Designing a minibinder against a Yersinia mollaretii fimbrial protein

Target, a Yersinia mollaretii fimbrial protein or one domain of it: MNINMKKKLIVTSLLAASVFASAANAADGTFNITGSIAATPCTVVNTTSAVNMGIVDKDKIDKNSMQPIELKIELANCPSAATEAFVTFLGTASGDNLALTPKGQTGFAGVDLALFEPNGTTAIKINKRSAPVSLTGGAATVIYKAKLAKKATAADIKEGDFTTTLEFDIANN

Starting minibinder, 66 residues: VPPEDDSSGRRSRYRIMLLMGRDPDDEGGPPTVYVLIYNPSAPPTDPQRELLRRALRQLRRRRRRQ

Predicted structure:
């Protein structure tokens, strides 16, 4: 009967560290395995930013007047022969938008995440290749836009915090 | 023309983490969105870890009050 709280805490800490370590495991992609596309794919520069959103409430979301979240993707080390890159945003679709997983009762409810091309108006479909990005010297910077949107199936929006992760892949010609 | 996106070589997917919360030192102020773009197979940098810590503190404070 070993429901020892210290051992459980240690195991829980190790599991949290294991999840973080798994995310930190290097799949550096420095090895060229076999390419149907390119010998060394583009890399994405890791970035961090904080954006002050002003007031974000259900009225701003309902009226589609929320300040867009800028998703700045910096590409580097693309193959010298490549002229274009393609970004595919991955996830569970909610219509054309990304489904969010609310965090407990304090997260936003009744919303999903709409993604847009850099013009801020052309919708990006989840799991579909976005518009081509022109490469110069094996590099590019592309700034996509994201907004919270009311889900078509929701009667109302509940405000709160949220944490979400979306994944994307890069390909090139 | 490549026949498809070949996922066999793309274990290093990139992630965008979005966290929205208020600054813990300014709870009356507007919310901040933290944007973290990273390769999950690479170790996090110190600025990324600090940004994540700040964002999680803001989320805990808001949850505690709401």
């Amino acid at each position: 009967m070993n429901i020892n709280m210290k051992k459980k805490l240690i195991v829980t800490s190790l599991l949290a560290a294991s999840v973080f370590a798994s995310a930190a495991n290097a799949a550096d992609g420095t090895f060229n395995i076999t390419g149907s596309i390119a010998a060394t794919p583009c890399t994405v520069v890791n970035t961090t930013s904080a954006v002050n959103m002003g007031i974000v409430d259900k009225d701003k979301i309902d009226k589609n007047s929320m300040q867009p979240i800028e998703l700045k993707i910096e590409l580097a080390n693309c193959p010298s022969a490549a002229t274009e890159a393609f970004v595919t945003f991955l996830g569970t679709a909610s219509g054309d938008n990304l489904a969010l997983t609310p965090k407990g009762q304090t997260g936003f409810a009744g919303v999903d995440l709409a993604l847009f091309e850099p013009n801020g108006t052309t919708a990006i479909k989840i799991n579909k290749r976005s518009a081509p990005v022109s490469l110069t010297g094996g590099a590019a910077t592309v700034i996509y836009k994201a907004k919270l949107a009311k889900k078509a199936t929701a009667a109302d929006i509940k405000e709160g915090d949220f944490t979400t992760t979306l994944e994307f892949d890069i390909a090139n010609n | 023309v490549p026949p498809e996106d070949d996922s066999s070589g793309r274990r290093s997917r990139y992630r965008i983490m979005l966290l929205m919360g208020r600054d813990p030192d300014d709870e009356g102020g507007p919310p901040t969105v933290y944007v973290l773009i990273y390769n999950p197979s690479a170790p996090p940098t110190d600025p990324q870890r600090e940004l994540l810590r700040r964002a999680l503190r803001q989320l805990r404070r808001r949850r505690r009050r709401q």

The site lies mainly along target strands T47–N52, I69–I73 and F162–I170 and their neighboring loops. The binder has two strands and a helix, and begins without a reliable placement on the target. Every structure and binding outcome here comes from computation, and none from experiment. Substitutions always refer to the binder.

1. How does P2E/L52M stack up against the starting design? Loop residue P2 and helix residue L52 have no defined contacts to begin with. Prediction: Roughly level, so the start is kept. Neither new side chain meets the target consistently, which may be why little changes.

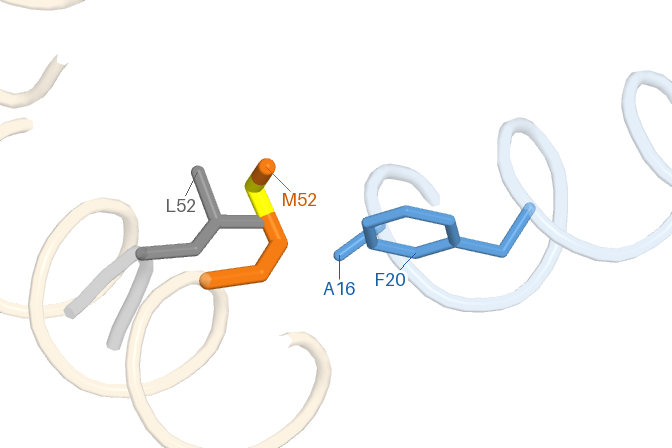
L52M near target A16 and F20, with the old side chain gray, the new one orange and target residues blue. These views use one predicted model apiece and draw its polar contacts as dashes; the text follows the consensus of the predictions, so the two can differ.

2. Should V35H/P40F go into an affinity-maturation round? V35 is in the second strand and P40 in a loop, neither with established contacts. Prediction: No; it seems to undermine binding. The binder still has no dependable placement, so contacts cannot explain the decline.

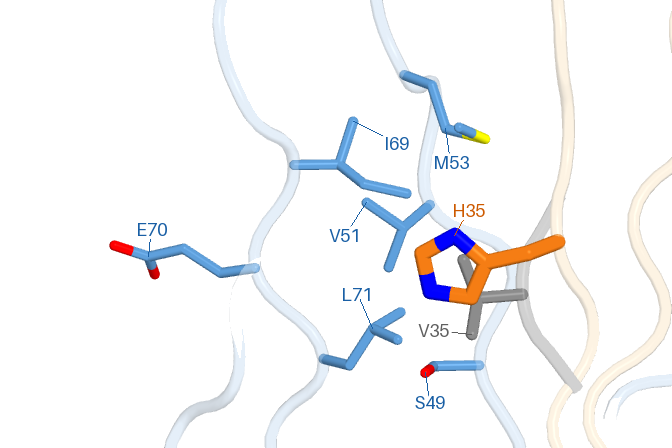
V35H near target S49, V51, I69 and L71.

3. Would V35I/L56E hurt the binder's grip on the target? Like V35, helix residue L56 has no established partner. Prediction: No, it would improve it, and this mutant becomes the best design so far. The binder now settles into place, with I35 hydrogen-bonding backbone to backbone with target S49 and resting against target I69. E56 makes no lasting contact. Isoleucine plausibly suits this nonpolar spot better than polar histidine, although neither substitution is tested alone.

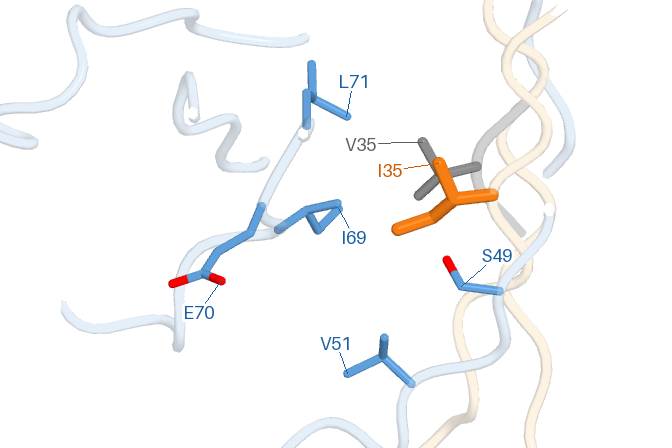
V35I near target S49, V51, I69 and L71.

4. With M17E/N39D, is binding tightened or loosened? M17, in the first strand, grazes target T164 and T165, while the backbone of loop residue N39 hydrogen-bonds to target N46. Prediction: Seemingly neither, and the pair is left out. Both contacts persist, and binder M20 reaches target L148. A glancing contact and a backbone bond probably depend little on the side chain.

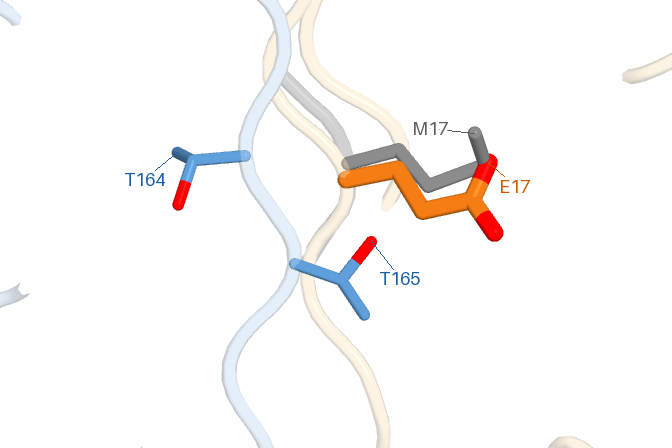
M17E beside target T164 and T165.

5. Does L18I/M20L leave predicted binding better or worse? In the first strand, L18 and M20 lie against target T164 and F162 respectively, and pair with their backbones. Prediction: Worse. The binder loses its defined position. Both replacements remain hydrophobic, so side-chain shape may matter, but this mutant cannot show at which position.

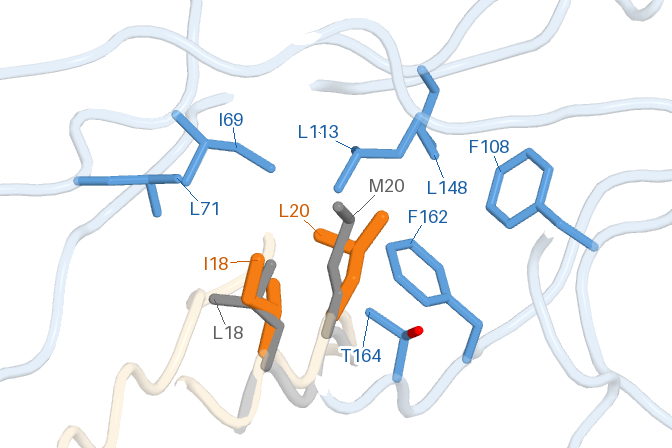
L18I/M20L among target I69, L71, L148, F162 and T164.

6. How does I37L/R62S compare with the best design so far? Second-strand I37 pairs with the backbone of target T47 and touches target F168. Helix residue R62 forms a salt bridge with target D161. Prediction: Far behind it, with no reliable complex. Serine cannot make the salt bridge, and leucine lacks the branch next to the backbone that suits isoleucine to strands. Either loss could be responsible.

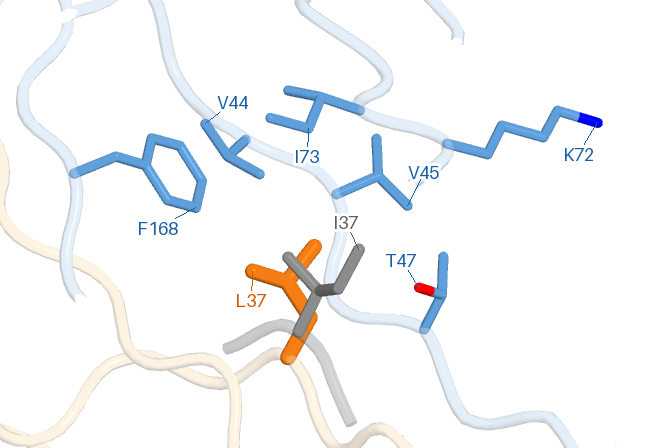
I37L laid onto the earlier design's pose, near target V44, T47, I73 and F168.

7. Does V1Q/G21I belong in an affinity-maturation round? Terminal V1 has no steady partner, and G21 in the first strand just brushes target D161. Prediction: Yes; it seems to boost binding, and both substitutions are carried forward. Contacts at these positions hardly change. Elsewhere, binder M20 gains target V56, binder L36 gains target T48, and binder R22 bonds to the backbone of target G160, while links to target T163 and A50 lapse. Replacing flexible glycine may steady the strand, though its effect is not isolated.

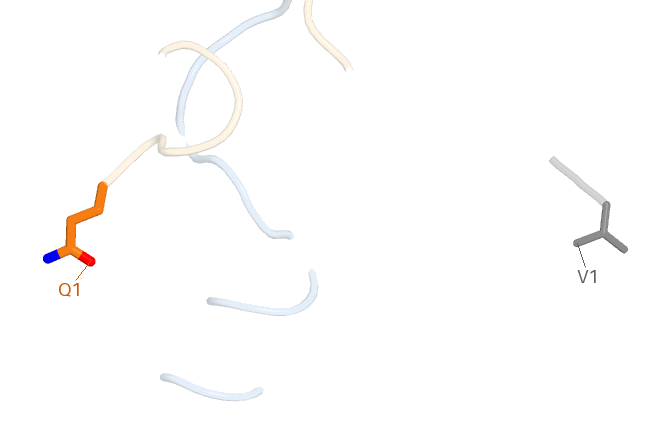
V1Q, with the old binder laid onto the new pose and no target residue close enough to draw.

8. Would Y14R/V33N weaken the binder's hold? First-strand Y14 nestles among target T43, V44, F168 and I170. Second-strand V33 meets target M53 and I69. Both also pair with the target backbone. Prediction: Yes, severely. No trustworthy placement remains. Putting charged and polar groups against these largely hydrophobic patches is the likely cost.

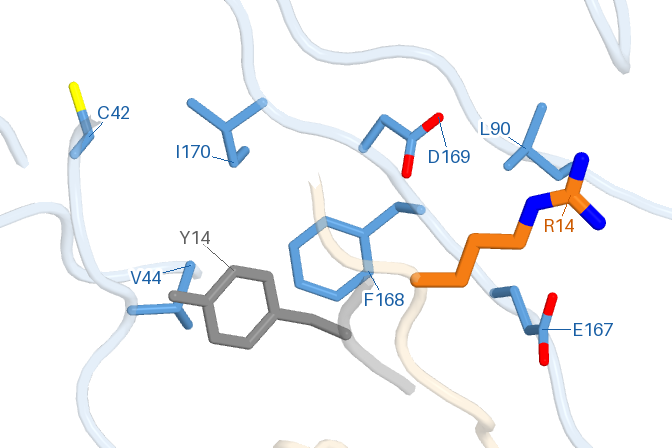
Y14R laid onto the earlier design's pose, near target V44, F168 and I170.

9. Does L18N/R22V tighten or loosen binding? L18 contacts target L71 and T164. Loop residue R22 hydrogen-bonds to the backbone of target V56 and G160, and through its own backbone to target D161. Prediction: Greatly loosened, by the look of it. The binder no longer docks convincingly. Asparagine probably suits the nonpolar surroundings poorly, and valine cannot supply arginine's side-chain hydrogen bonds.

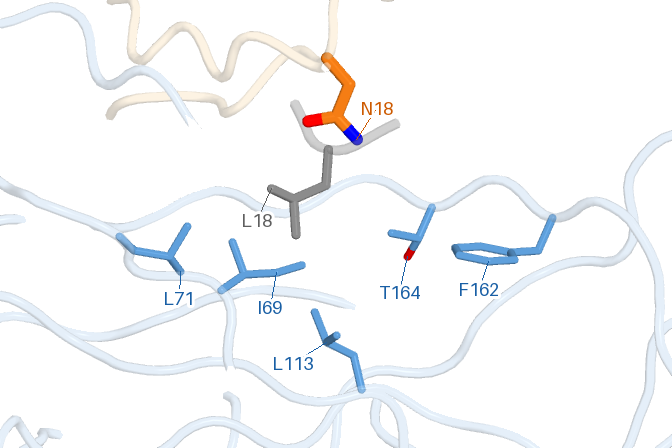
L18N near target I69, L71, F162 and T164.

10. Is predicted binding better or worse with D5L/T32I? Loop residue D5 has no regular contact, and second-strand T32 skims target A50, V51 and N52. Prediction: Neither; it looks about equal, and the pair is not kept. I32 sits against target A50 while binder M20 loses target V56, so small changes may offset each other.

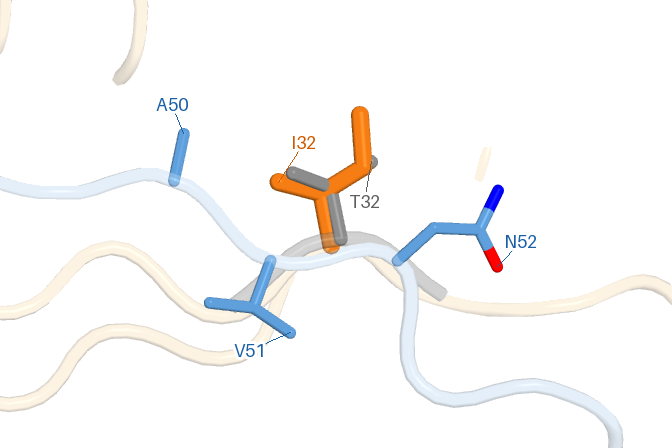
T32I beside target A50, V51 and N52.

11. Where does R15Q/I16T stand against the best design so far? In the first strand, R15 touches target T165 and forms a salt bridge with target E167. I16 contacts target L71, L166 and F168. Prediction: Far behind it. The binder's placement becomes uncertain. Glutamine removes the charge, and threonine puts a smaller, polar group in a hydrophobic patch, so both could contribute.

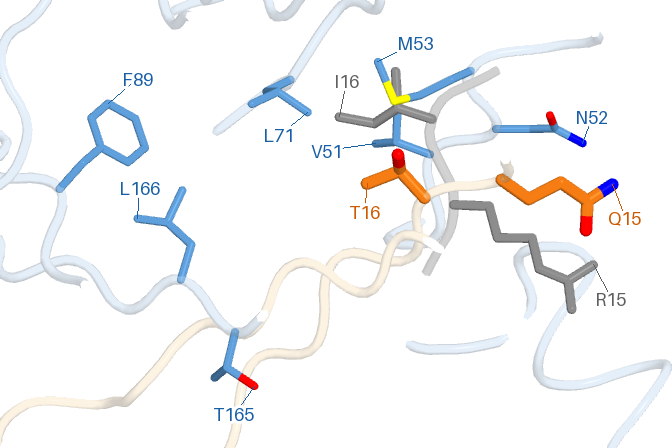
R15Q/I16T near target L71, F89, T165 and L166.

12. Should E4N/L19M/Y34F go forward to affinity maturation? Loop residue E4 lacks a steady partner, while strand residues L19 and Y34 rest on target T163 and A50 respectively. Prediction: Yes; it seems to strengthen binding, and this becomes the best design so far. M19 and F34 keep the same partners, and N4 stays free. Target L166 now meets the side chain of binder L18 instead of I16, and binder I35 loses target I69. These shifts do not clearly explain the gain.

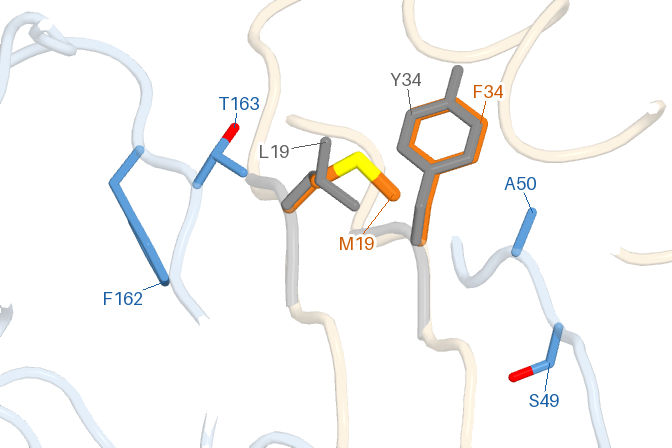
L19M/Y34F near target S49, A50, F162 and T163.

13. Would L18I/M20Q/S41N hurt the binder's grip? L18 now touches target I69, F162, T164 and L166, and M20 touches target V56 and F162. Loop residue S41 has no lasting contact. Prediction: Yes, it would weaken binding greatly. Backbone pairing survives, but I18 trades target I69 and L166 for L71, and N41 only grazes target A26. Q20 loses target V56 and bonds to the backbone of target G160, which binder R22 releases. Poorer hydrophobic packing is a plausible cause.

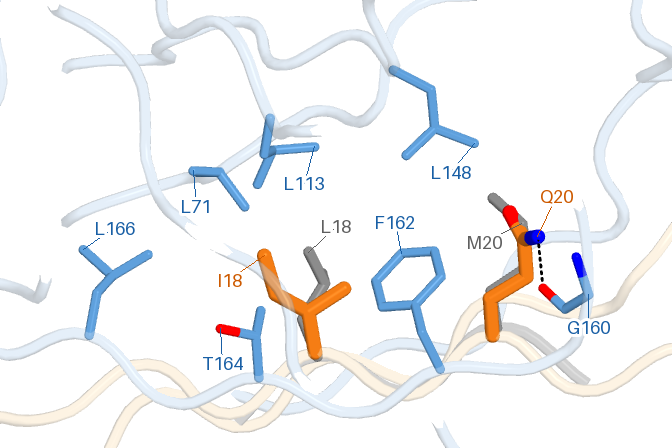
L18I/M20Q near target L71, G160, F162 and L166, with the old binder laid onto the new pose.

14. With only L18I/M20Q, is binding tightened or loosened? L18 and M20 start from the same contacts around target F162. Prediction: Much loosened, by the look of it. I18 and Q20 rearrange as before, and binder R22 again loses its bond to target G160. The decline therefore does not require S41N, and glutamine's new hydrogen bond apparently fails to repay what is lost.

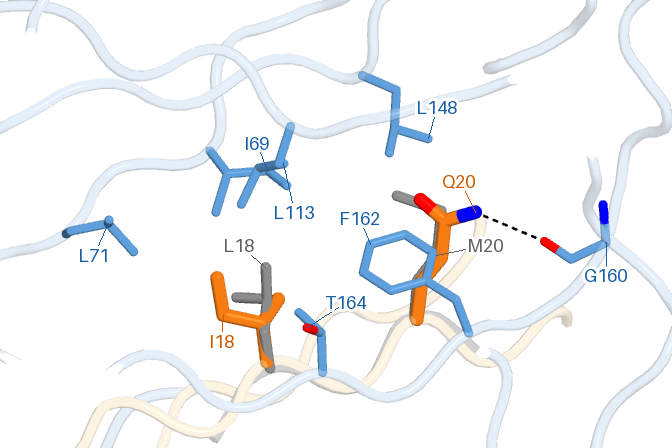
L18I/M20Q near target I69, L71, G160 and F162, with the old binder laid onto the new pose.

15. Is R13G/I16L/L51M predicted to bind better or worse than the best design so far? Loop residue R13 brushes target F168 and D169, I16 contacts target L71 and F168, and helix residue L51 leans on target T48 and S49. Prediction: Far worse, with no settled placement. Position 16 may need isoleucine's shape as well as its hydrophobicity, but a looser loop or altered helix contact could also be responsible.

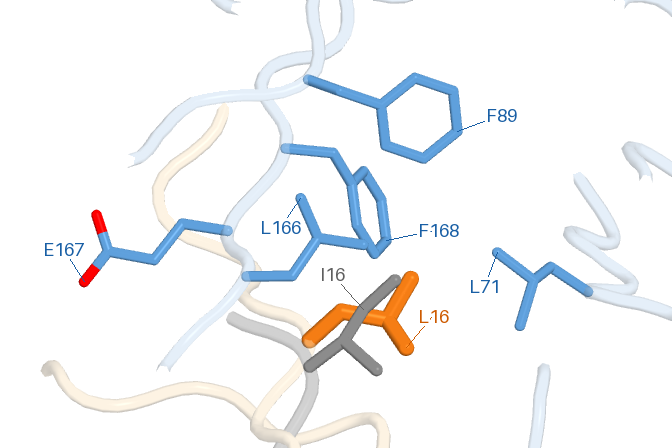
I16L near target L71, F89, L166 and F168.

16. How does P3R/L18I/R60E stack up against the best design so far? P3 in a loop and R60 in the helix have no steady partners, while L18 meets target I69, F162, T164 and L166. Prediction: Roughly level, so nothing is adopted. I18 again turns to target L71 and adds a backbone hydrogen bond to target T163, while binder I16 regains side-chain contact with target L166. Isoleucine thus seems tolerable here, which points to M20Q, and less directly M20L, as the main liability in the earlier L18I mutants.

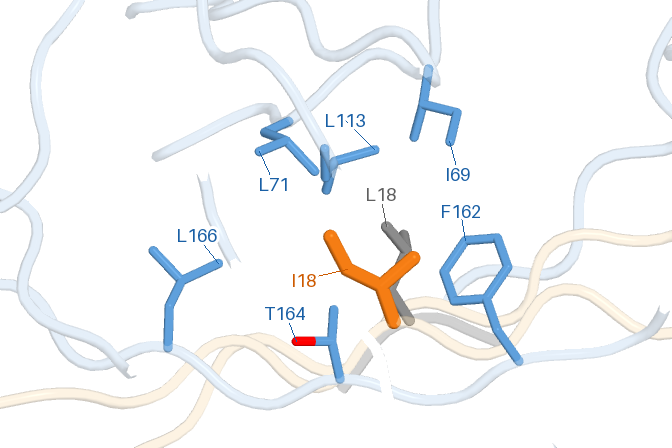
L18I among target I69, L71, F162, T164 and L166.

17. Should S12N/Q48Y enter an affinity-maturation round? Loop residue S12 lightly touches target L90 and E167–D169, and helix residue Q48 rests against target T48. Prediction: No; it seems to undermine binding badly. N12 meets target P41 and hydrogen-bonds to the backbone of target C42 and I170. Y48 leaves target T48 and merely skims target T163 and T165. Binder L18, M20 and T32 lose links to target L166, V56 and N52 respectively, suggesting that the new bonds come with a poorer overall fit.

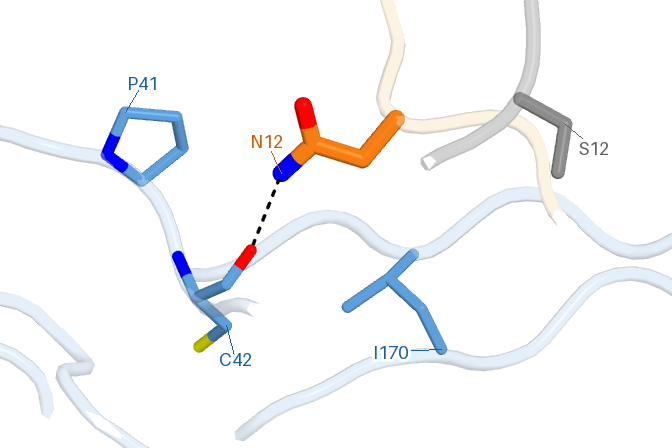
S12N near target P41, C42 and I170, with the old binder laid onto the new pose.

18. Would P2Q/S41N hurt the binder's hold? Neither loop residue contacts the target consistently. Prediction: No, binding should hold steady, and the pair is not kept. Both replacements also lack steady contacts, which probably explains the tolerance. Binder R13 gains a salt bridge to target D169 without evident benefit.

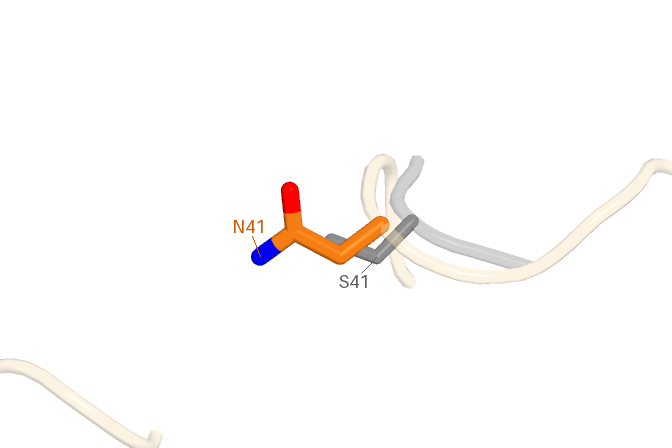
S41N, with no target residue close enough to draw.

The best design overall is mutant 12, which carries V1Q/E4N/L19M/G21I/Y34F/V35I/L56E relative to the start. It is predicted to bind far better than the starting design, with a confidently modelled interface.

Final sequence: QPPNDDSSGRRSRYRIMLMMIRDPDDEGGPPTVFILIYNPSAPPTDPQRELLRRAERQLRRRRRRQ

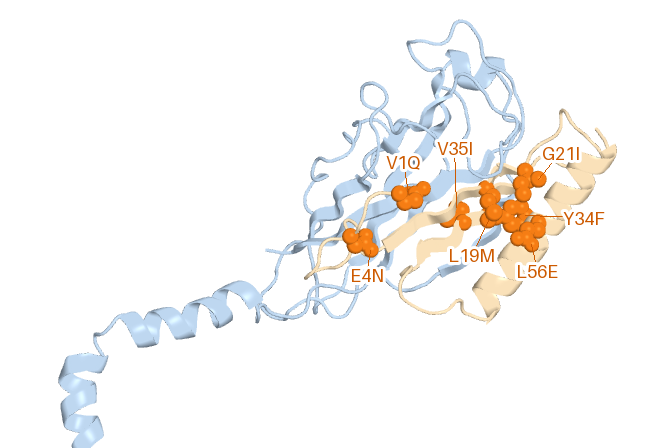
The whole final complex, with the target pale blue, the binder pale orange and side chains that differ from the start as orange spheres.

The predictions favor a binder whose strands pair with the target's. Binder positions 14, 16, 18 and 20 make backbone hydrogen bonds with target F168, L166, T164 and F162, while binder positions 31, 33, 35 and 37 pair with target M53, V51, S49 and T47. Their side chains mostly meet hydrophobic surface. The favored set is aromatic Y14, branched I16, V33, I35 and I37, leucine or isoleucine at 18, and flexible, nonpolar M20. Binder M19, I21 and F34 accompany predicted gains, though none is tested alone.

Around this core, the predictions favor keeping binder R15 and R62 opposite target E167 and D161, binder R22 against the target's loop backbone, and binder Q48 and L51 beside target T48. Binder positions 2, 3, 5, 17, 39 and 41 appear tolerant. Because substitutions come in groups, individual preferences remain inferences. Taken together, they argue against placing polar or charged side chains in the core, assuming that leucine can replace isoleucine or methionine, or giving up hydrophobic fit for an extra hydrogen bond.